# A nanobody against a TfoX C-terminal domain-containing protein

The starting design is a 126-residue nanobody (VHH) with no reliably predicted position on its target, a TfoX C-terminal domain-containing protein. All structures and binding changes described here are computed from predicted interfaces, not measured.

The target, possibly one domain of the full protein: MGELSTLPNIGKTVEQQLNQVGIETIEQLTDIGSRGAWSRIKSIDHSACINRLYALEGAIEGIRWHNLSEEVKEELKDFYNTFK

The starting nanobody: QVQLVESGGGLVQAGGSLRLSCAASGLISRIAEMAWFRRAPGKEREFVAAILVGLGITYYADSVKGRFTISRDHAKNTVSLQMNSLRPEDTAVYYCAARNYGLSGRRFPEERFSYWGQGTRVTVSA

The two are predicted to dock like this:
């Protein structure tokens, strides 16, 4: 398990996908952000769901994704819906 | 409103050490991340180190890994940057920054951070 698996919400499978799309460090993940990272994962895994987007945002904030505010979840949901 | 005040800058010989401190005050309960950035003369501001307040996870720019350590004193609401094995290229104004919980993924790293200190100068002589 690598550097990204030290973050909350990120397990082995998600870390492997992040690595596959060129995101290997916490700095890289926080620079690109949850929406950018999720978009890269979506390009190689069309089944990427909204919960993975929430997980990535929580990871970057250092919290479990259940603790994301409703405002943040709604903004992420709006973004997610642009990929119908 | 959050206010950030840096201290600990100064002149040091190459190979030496300095410890920077950043005191946070105001509405600090919503801060998700604190970080250090630096600006060398004639260069753009660059990321140095950060700490995610929730679980205390730290990360560093490649240029400072193994030499710099970011830490947080929860009781005093301060973040410190221990800088060891200093080199002349570490000469810069060092800025403390903070961001609230919320959406990540701004276009540039510094756009993630809403609160900034005025900076503290570090000069490393050869």
């Amino acid at each position: 398990m690598g550097e990204l698996s030290t973050l909350p919400n990120i397990g082995k499978t998600v870390e492997q996908q992040l690595n596959q799309v060129g995101i290997e460090t916490i700095e890289q993940l926080t620079d690109i952000g949850s929406r950018g990272a999720w978009s890269r994962i979506k390009s190689i895994d069309h089944s990427a769901c909204i919960n993975r987007l929430y997980a990535l945002e929580g990871a970057i904030e250092g919290i479990r994704w259940h603790n994301l505010s409703e405002e943040v979840k709604e903004e992420l949901k709006d973004f997610y819906n642009t990929f119908k | 409103q959050v206010q950030l005040v840096e201290s600990g800058g100064g002149l040091v010989q190459a190979g030496g050490s300095l410890r920077l401190s950043c005191a946070a005050s105001g509405l600090i309960s919503r801060i998700a991340e604190m970080a250090w950035f630096r600006r060398a003369p004639g260069k753009e501001r660059e990321f140095v180190a950060a700490i995610l307040v929730g679980l205390g996870i730290t990360y560093y720019a490649d240029s400072v890994k193994g030499r710099f350590t970011i830490s947080r004193d929860h009781a005093k609401n301060t973040v410190s940057l221990q800088m060891n094995s200093l080199r002349p290229e570490d000469t810069a104004v060092y800025y403390c920054a903070a961001r609230n919980y919320g959406l990540s993924g701004r276009r540039f790293p510094e756009e993630r951070f809403s609160y900034w200190g005025q900076g503290t100068r570090v000069t490393v002589s050869a």

Residues are numbered sequentially along each chain, not by an antibody scheme.

## Trial 1

A32G + I57R + Y101R + R106L is predicted to be affinity-reducing. The substitutions span all three binding loops, trimming CDR1, adding a positive charge to CDR2 and relocating one within CDR3. Neither variant nor parent settles convincingly on the target, so no contact explains the loss. The starting design is retained.

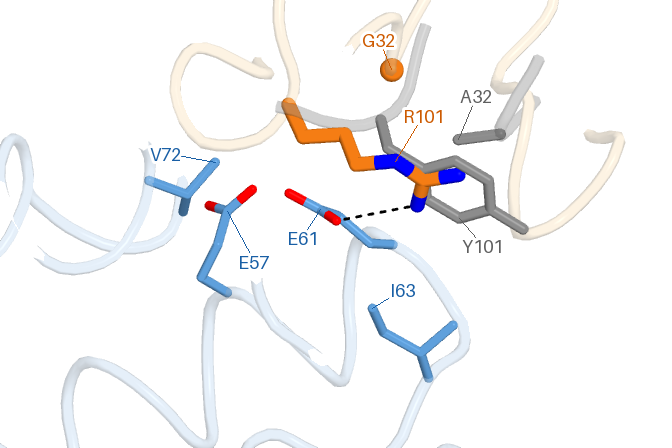
Y101R and A32G, with old side chains in gray, new ones in orange, and target Glu57, Glu61, Ile63 and Val72 in blue. Dashes in these pictures mark polar contacts in a single prediction; the text goes by what most predictions agree on, which may be fewer bonds.

## Trial 2

G54N + Y101R appears to impair modelled binding relative to the starting design. A flexible CDR2 glycine gains an amide side chain, and an aromatic CDR3 residue becomes cationic. The binder's placement remains too uncertain to interpret, and the pair is dropped.

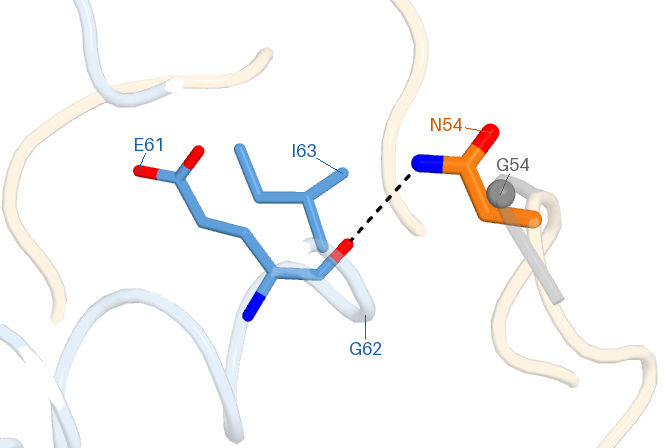
G54N beside target Glu61, Gly62 and Ile63.

## Trial 3

The Y101R + L103R variant outperforms the starting design in predicted binding and becomes the best design so far. A defined pose emerges. In CDR3, Arg101 rests against target Glu61 and Ile63 and hydrogen-bonds to the Glu61 backbone, while Arg103 forms a salt bridge with target Glu75.

Both glutamates lie in helices, and long, positively charged side chains plausibly suit this acidic surface. Y101R has already appeared in two losing variants, which hints that L103R or the pairing matters, but neither substitution is tested alone.

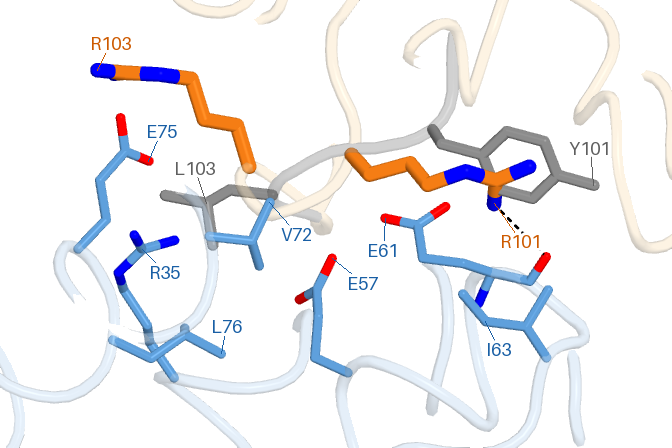
L103R and Y101R among target residues including Arg35, Glu61, Ile63 and Glu75.

## Trial 4

G54N + N100R is classed as affinity-enhancing in the prediction, and both substitutions are kept. In CDR2, Gly54 only grazes target Glu61, whereas Asn54 hydrogen-bonds to its backbone and lies against target Gly62. In CDR3, Asn100 has no lasting partner, but Arg100 pairs with target Glu75. The backbone of binder Gly102 also gains a hydrogen bond to Glu61.

Either substitution could contribute. G54N belongs to a losing pair in trial 2, so its amide may be useful only once the binder is seated.

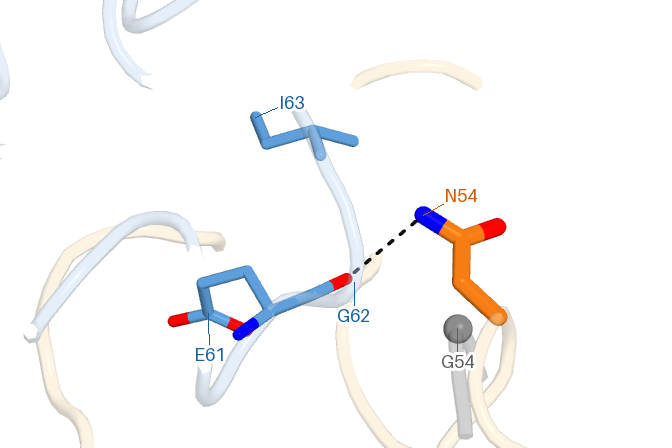
G54N with target Glu61, Gly62 and Ile63.

## Trial 5

L55K + G102Y appears to impair predicted binding severely and is rejected. In the best design so far, Leu55 of CDR2 packs against target Leu7 and Gly62, and the backbone of CDR3 Gly102 hydrogen-bonds to target Arg35, Glu57 and Glu61. The variant has no dependable pose.

Glycine lets a main chain approach closely, and a tyrosine ring probably obstructs that approach. Lysine meanwhile puts a charge where a nonpolar side chain fits. Either could be responsible.

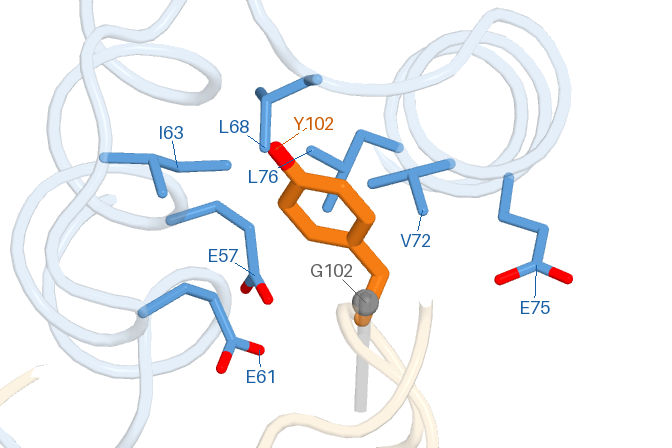
G102Y, with the variant laid onto the earlier design's pose, near target Glu57, Glu61, Ile63, Val72 and Glu75.

## Trial 6

The R30S + R107Q variant parallels the best design so far in computed binding and is not adopted. CDR1 position 30 has no steady partner with either side chain. In CDR3, Arg107 brushes target Asp31, while Gln107 hydrogen-bonds to its backbone. Binder Arg100 also picks up a salt bridge with target Glu71.

The added contacts bring no net gain, perhaps because removing arginines weakens the general attraction to an acidic site.

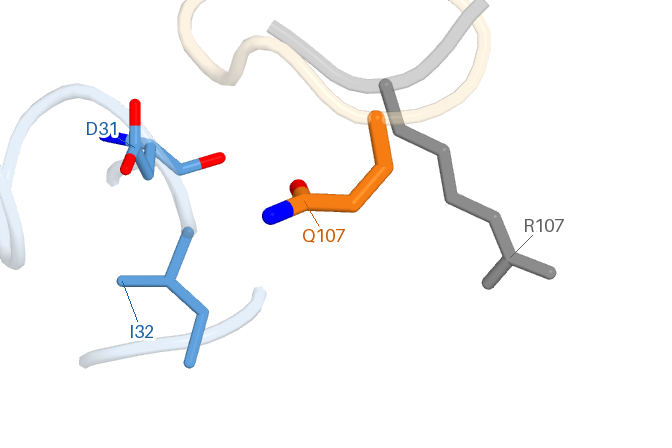
R107Q beside target Asp31 and Ile32.

## Trial 7

S29D + R30S + A32S + R99L is computed to be affinity-enhancing, and all four are carried forward. CDR1 positions 29 and 30 stay out of contact, but Ser32 packs against target Glu61, which Ala32 scarcely reaches. In CDR3, Leu99 gives up the salt bridge that Arg99 makes with Glu61. Binder Arg101 now forms that bridge, and Arg100 adds one to target Glu71.

Losing a salt bridge can thus be tolerable when a neighbor takes over. Thinning a run of arginines may let the others align better, although the credit belongs to the set.

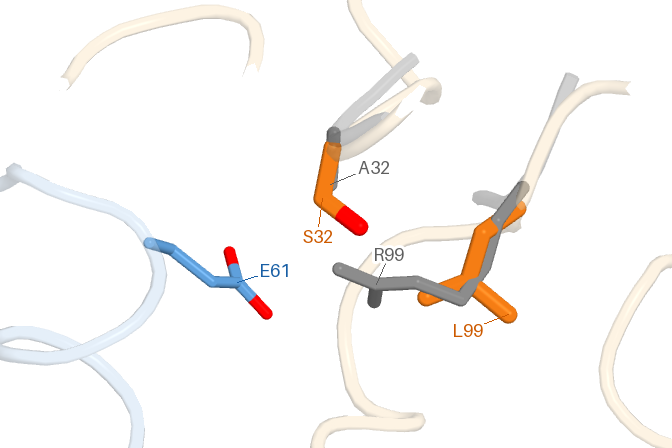
A32S and R99L with target Glu61.

## Trial 8

S104G + R107Y appears to weaken modelled binding greatly, and neither CDR3 substitution is kept. Binder Ser104 hydrogen-bonds to target Glu57 and to both the side chain and backbone of Ser34, while resting on Ile60. Binder Arg107 makes only its glancing contact with Asp31.

The variant can no longer be placed reliably. Loss of the well-connected hydroxyl is a likely cause, though the new tyrosine may share the blame.

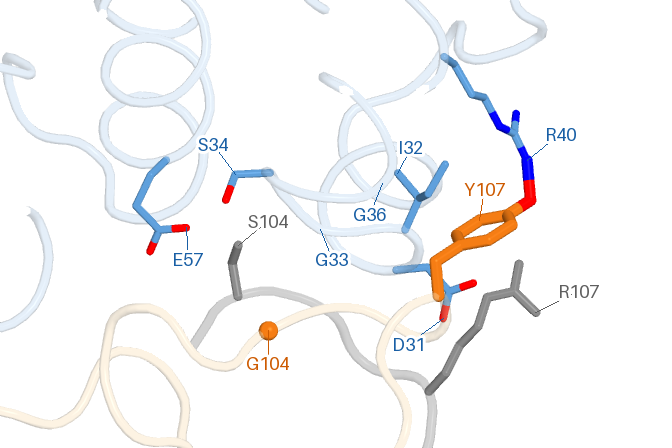
S104G and R107Y near target residues including Asp31, Ser34, Arg40 and Glu57.

## Trial 9

The S32N + S104Y variant falls far below the best design so far in predicted binding and is discarded. In CDR1, Asn32 preserves the packing against target Glu61 and adds a hydrogen bond to the Ile60 backbone. In CDR3, Tyr104 leans on target Thr30 and Ile60, and neighboring Gly105 gains a main-chain hydrogen bond with Thr30.

The hydrogen bonds from Ser104 to target Ser34 and Glu57 are gone, however. Together with trial 8, this suggests that the site favors a small hydroxyl side chain that extra packing cannot replace.

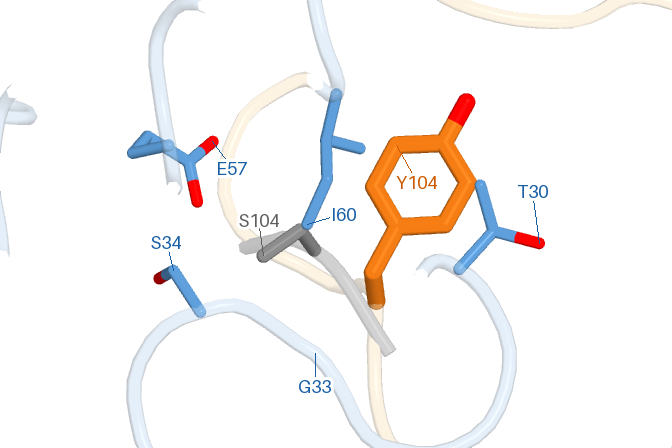
S104Y with target Thr30, Gly33, Ser34, Glu57 and Ile60.

## Trial 10

I28T + V53L is predicted to be affinity-enhancing, and the variant becomes the best design so far. Neither position 28 in CDR1 nor position 53 in CDR2 holds a lasting contact with the target, before or after. An effect on loop shape is possible, but the contacts do not explain the gain.

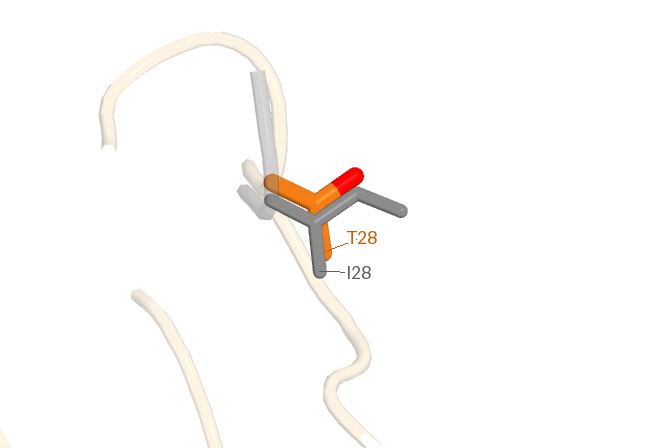
I28T, with no target residue close enough to be drawn.

## Trial 11

E33I + R107I appears to impair computed binding sharply and is set aside. Glu33 of CDR1 has no steady target partner, and Arg107 of CDR3 only skims target Asp31, yet the variant loses its defined pose. Exchanging charged residues for branched, nonpolar ones may disturb the loops themselves, since so little direct contact is at stake.

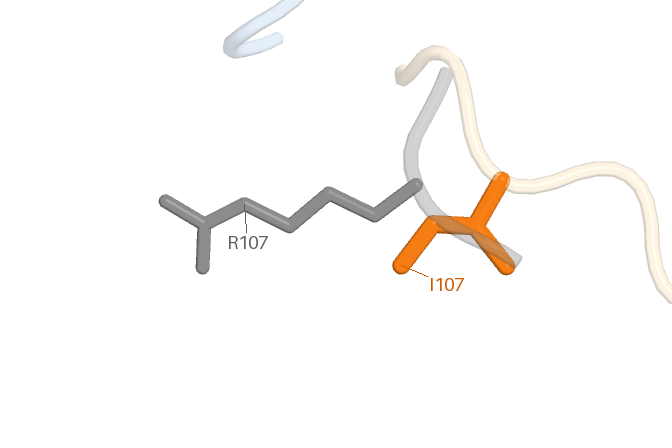
R107I, with no target residue within drawing range.

## Trial 12

The R107I + P109I variant underperforms the best design so far in modelled binding and is not kept. Ile107 loses the arginine's light touch on target Asp31, and position 109 stays off the interface. Proline restricts the backbone, so replacing it may loosen CDR3, but that effect cannot be separated from R107I.

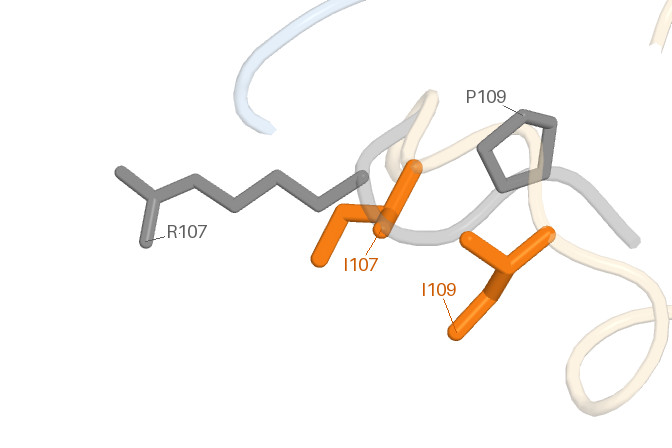
R107I and P109I, with no target residue near enough to show.

## Trial 13

R107I + R112G is classed as strongly affinity-reducing in the prediction and is rejected. Neither new CDR3 residue engages the target, and of the old pair only Arg107 marginally does. Other losses appear along the loop. Binder Arg103 parts from target Glu75, also leaving the like-charged target Arg35, and binder Arg106 no longer packs against target Thr30. This suggests that residues outside the interface help position those within it.

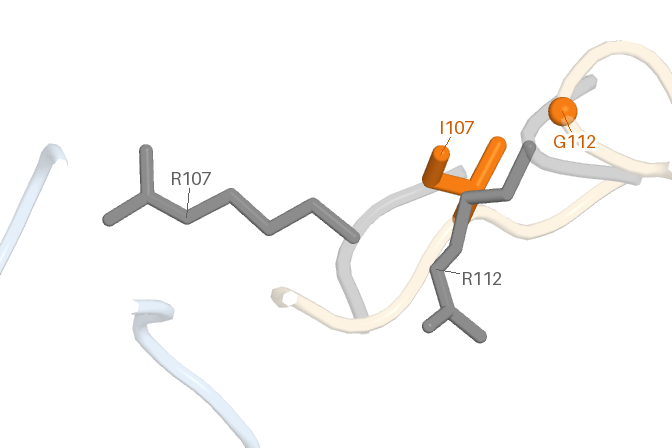
R107I and R112G, with no target residue close enough to appear.

## Trial 14

R107I + E110P appears to impair predicted binding, leaving the best design so far unchanged. The faint contact with target Asp31 again disappears, and CDR3 position 110 has no stable partner in either form. Proline could strain the loop, but the contacts offer little explanation.

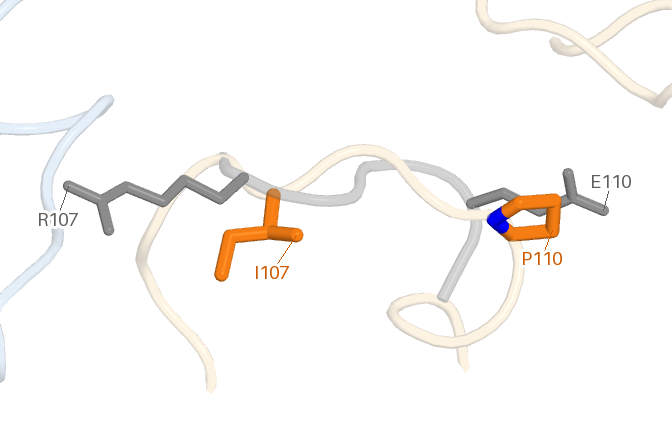
R107I and E110P, with no target residue in drawing range.

## Trial 15

The R107I + F113Y variant trails the best design so far in computed binding and is dropped. Ile107 makes no lasting contact, and neither phenylalanine nor tyrosine at CDR3 position 113 engages the target. Binder Arg106 nevertheless loses its packing against target Thr30, which may reflect a shift in the loop.

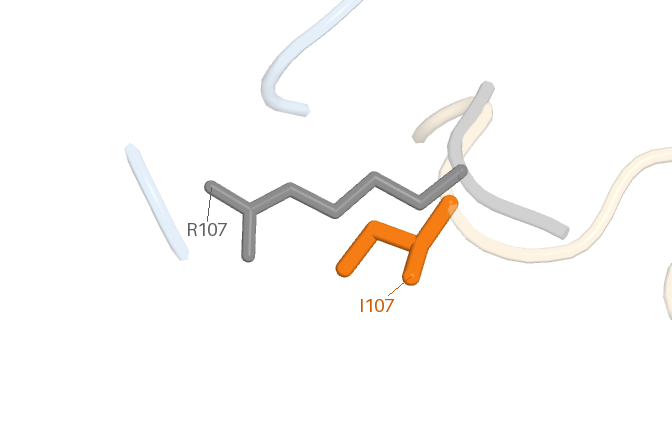
R107I, with no target residue near enough to include.

## Trial 16

I57V + R103E + R107I + F113Y is predicted to be strongly affinity-reducing and is not adopted. The variant has no trustworthy pose. Valine shortens CDR2 Ile57, which packs against target Ile26, and glutamate reverses the charge of CDR3 Arg103, which pairs with target Glu75.

An acid at position 103 might seem to suit nearby target Arg35, but it would also be expected to repel Glu75. The loss exceeds that of trial 15, implicating R103E, I57V or both.

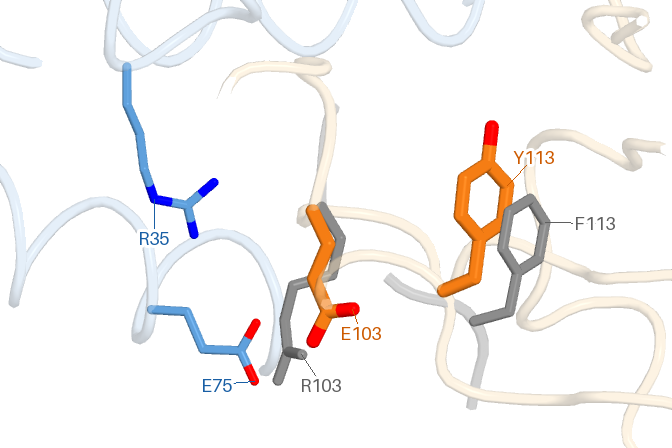
R103E and F113Y with target Arg35 and Glu75.

## Trial 17

R100F + R106N appears to impair modelled binding greatly and is rejected. In the best design so far, CDR3 Arg100 bridges target Glu71 and Glu75, while Arg106 lies along target Thr30 and Asp31 and shares a main-chain hydrogen bond with the latter.

The variant's placement becomes uncertain. Phenylalanine cannot form salt bridges, and asparagine is probably too short to reproduce the packing, so both may contribute.

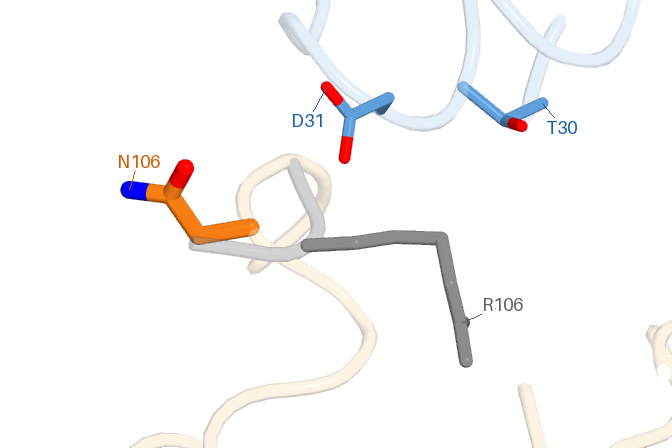
R106N beside target Thr30 and Asp31.

## The final design and what the target favors

The overall best design comes from trial 10 and carries I28T + S29D + R30S + A32S + V53L + G54N + R99L + N100R + Y101R + L103R. Its interface is confidently modelled, and its predicted binding is far better than that of the starting design.

The final sequence: QVQLVESGGGLVQAGGSLRLSCAASGLTDSISEMAWFRRAPGKEREFVAAILLNLGITYYADSVKGRFTISRDHAKNTVSLQMNSLRPEDTAVYYCAALRRGRSGRRFPEERFSYWGQGTRVTVSA

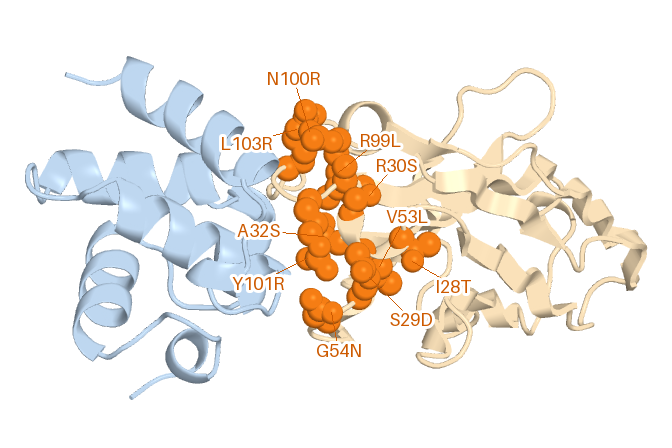
The whole final complex, with the target in pale blue, the binder in pale orange and side chains that differ from the start as orange spheres.

The predictions favor a CDR3 that meets the target's helical glutamates with long, cationic side chains: binder Arg100 for Glu71 and Glu75, Arg101 for Glu61, and Arg103 for Glu75. Placement seems to matter more than total charge, since the binder can give up Arg30 and Arg99. Small residues are favored alongside these arginines, with Gly102 offering its backbone and Ser104 its hydroxyl around target Glu57. Binder Arg106 extends the interface to target Thr30 and Asp31.

The other loops supply support. Binder Ser32 and Asn54 provide compact polar groups near target Glu61, Leu55 and Ile57 give nonpolar packing against target Leu7 and Ile26, and binder Tyr59 hydrogen-bonds to target Thr30.

Because every trial combines substitutions, the cautions are inferences. The predictions disfavor bulk at binder positions 102 and 104, loss of the Ser104 hydroxyl, and removal or reversal of the charges facing target Glu75. They also argue against casual changes to the later part of CDR3, where glutamine seems tolerated at position 107 but every variant with isoleucine or tyrosine there fares worse.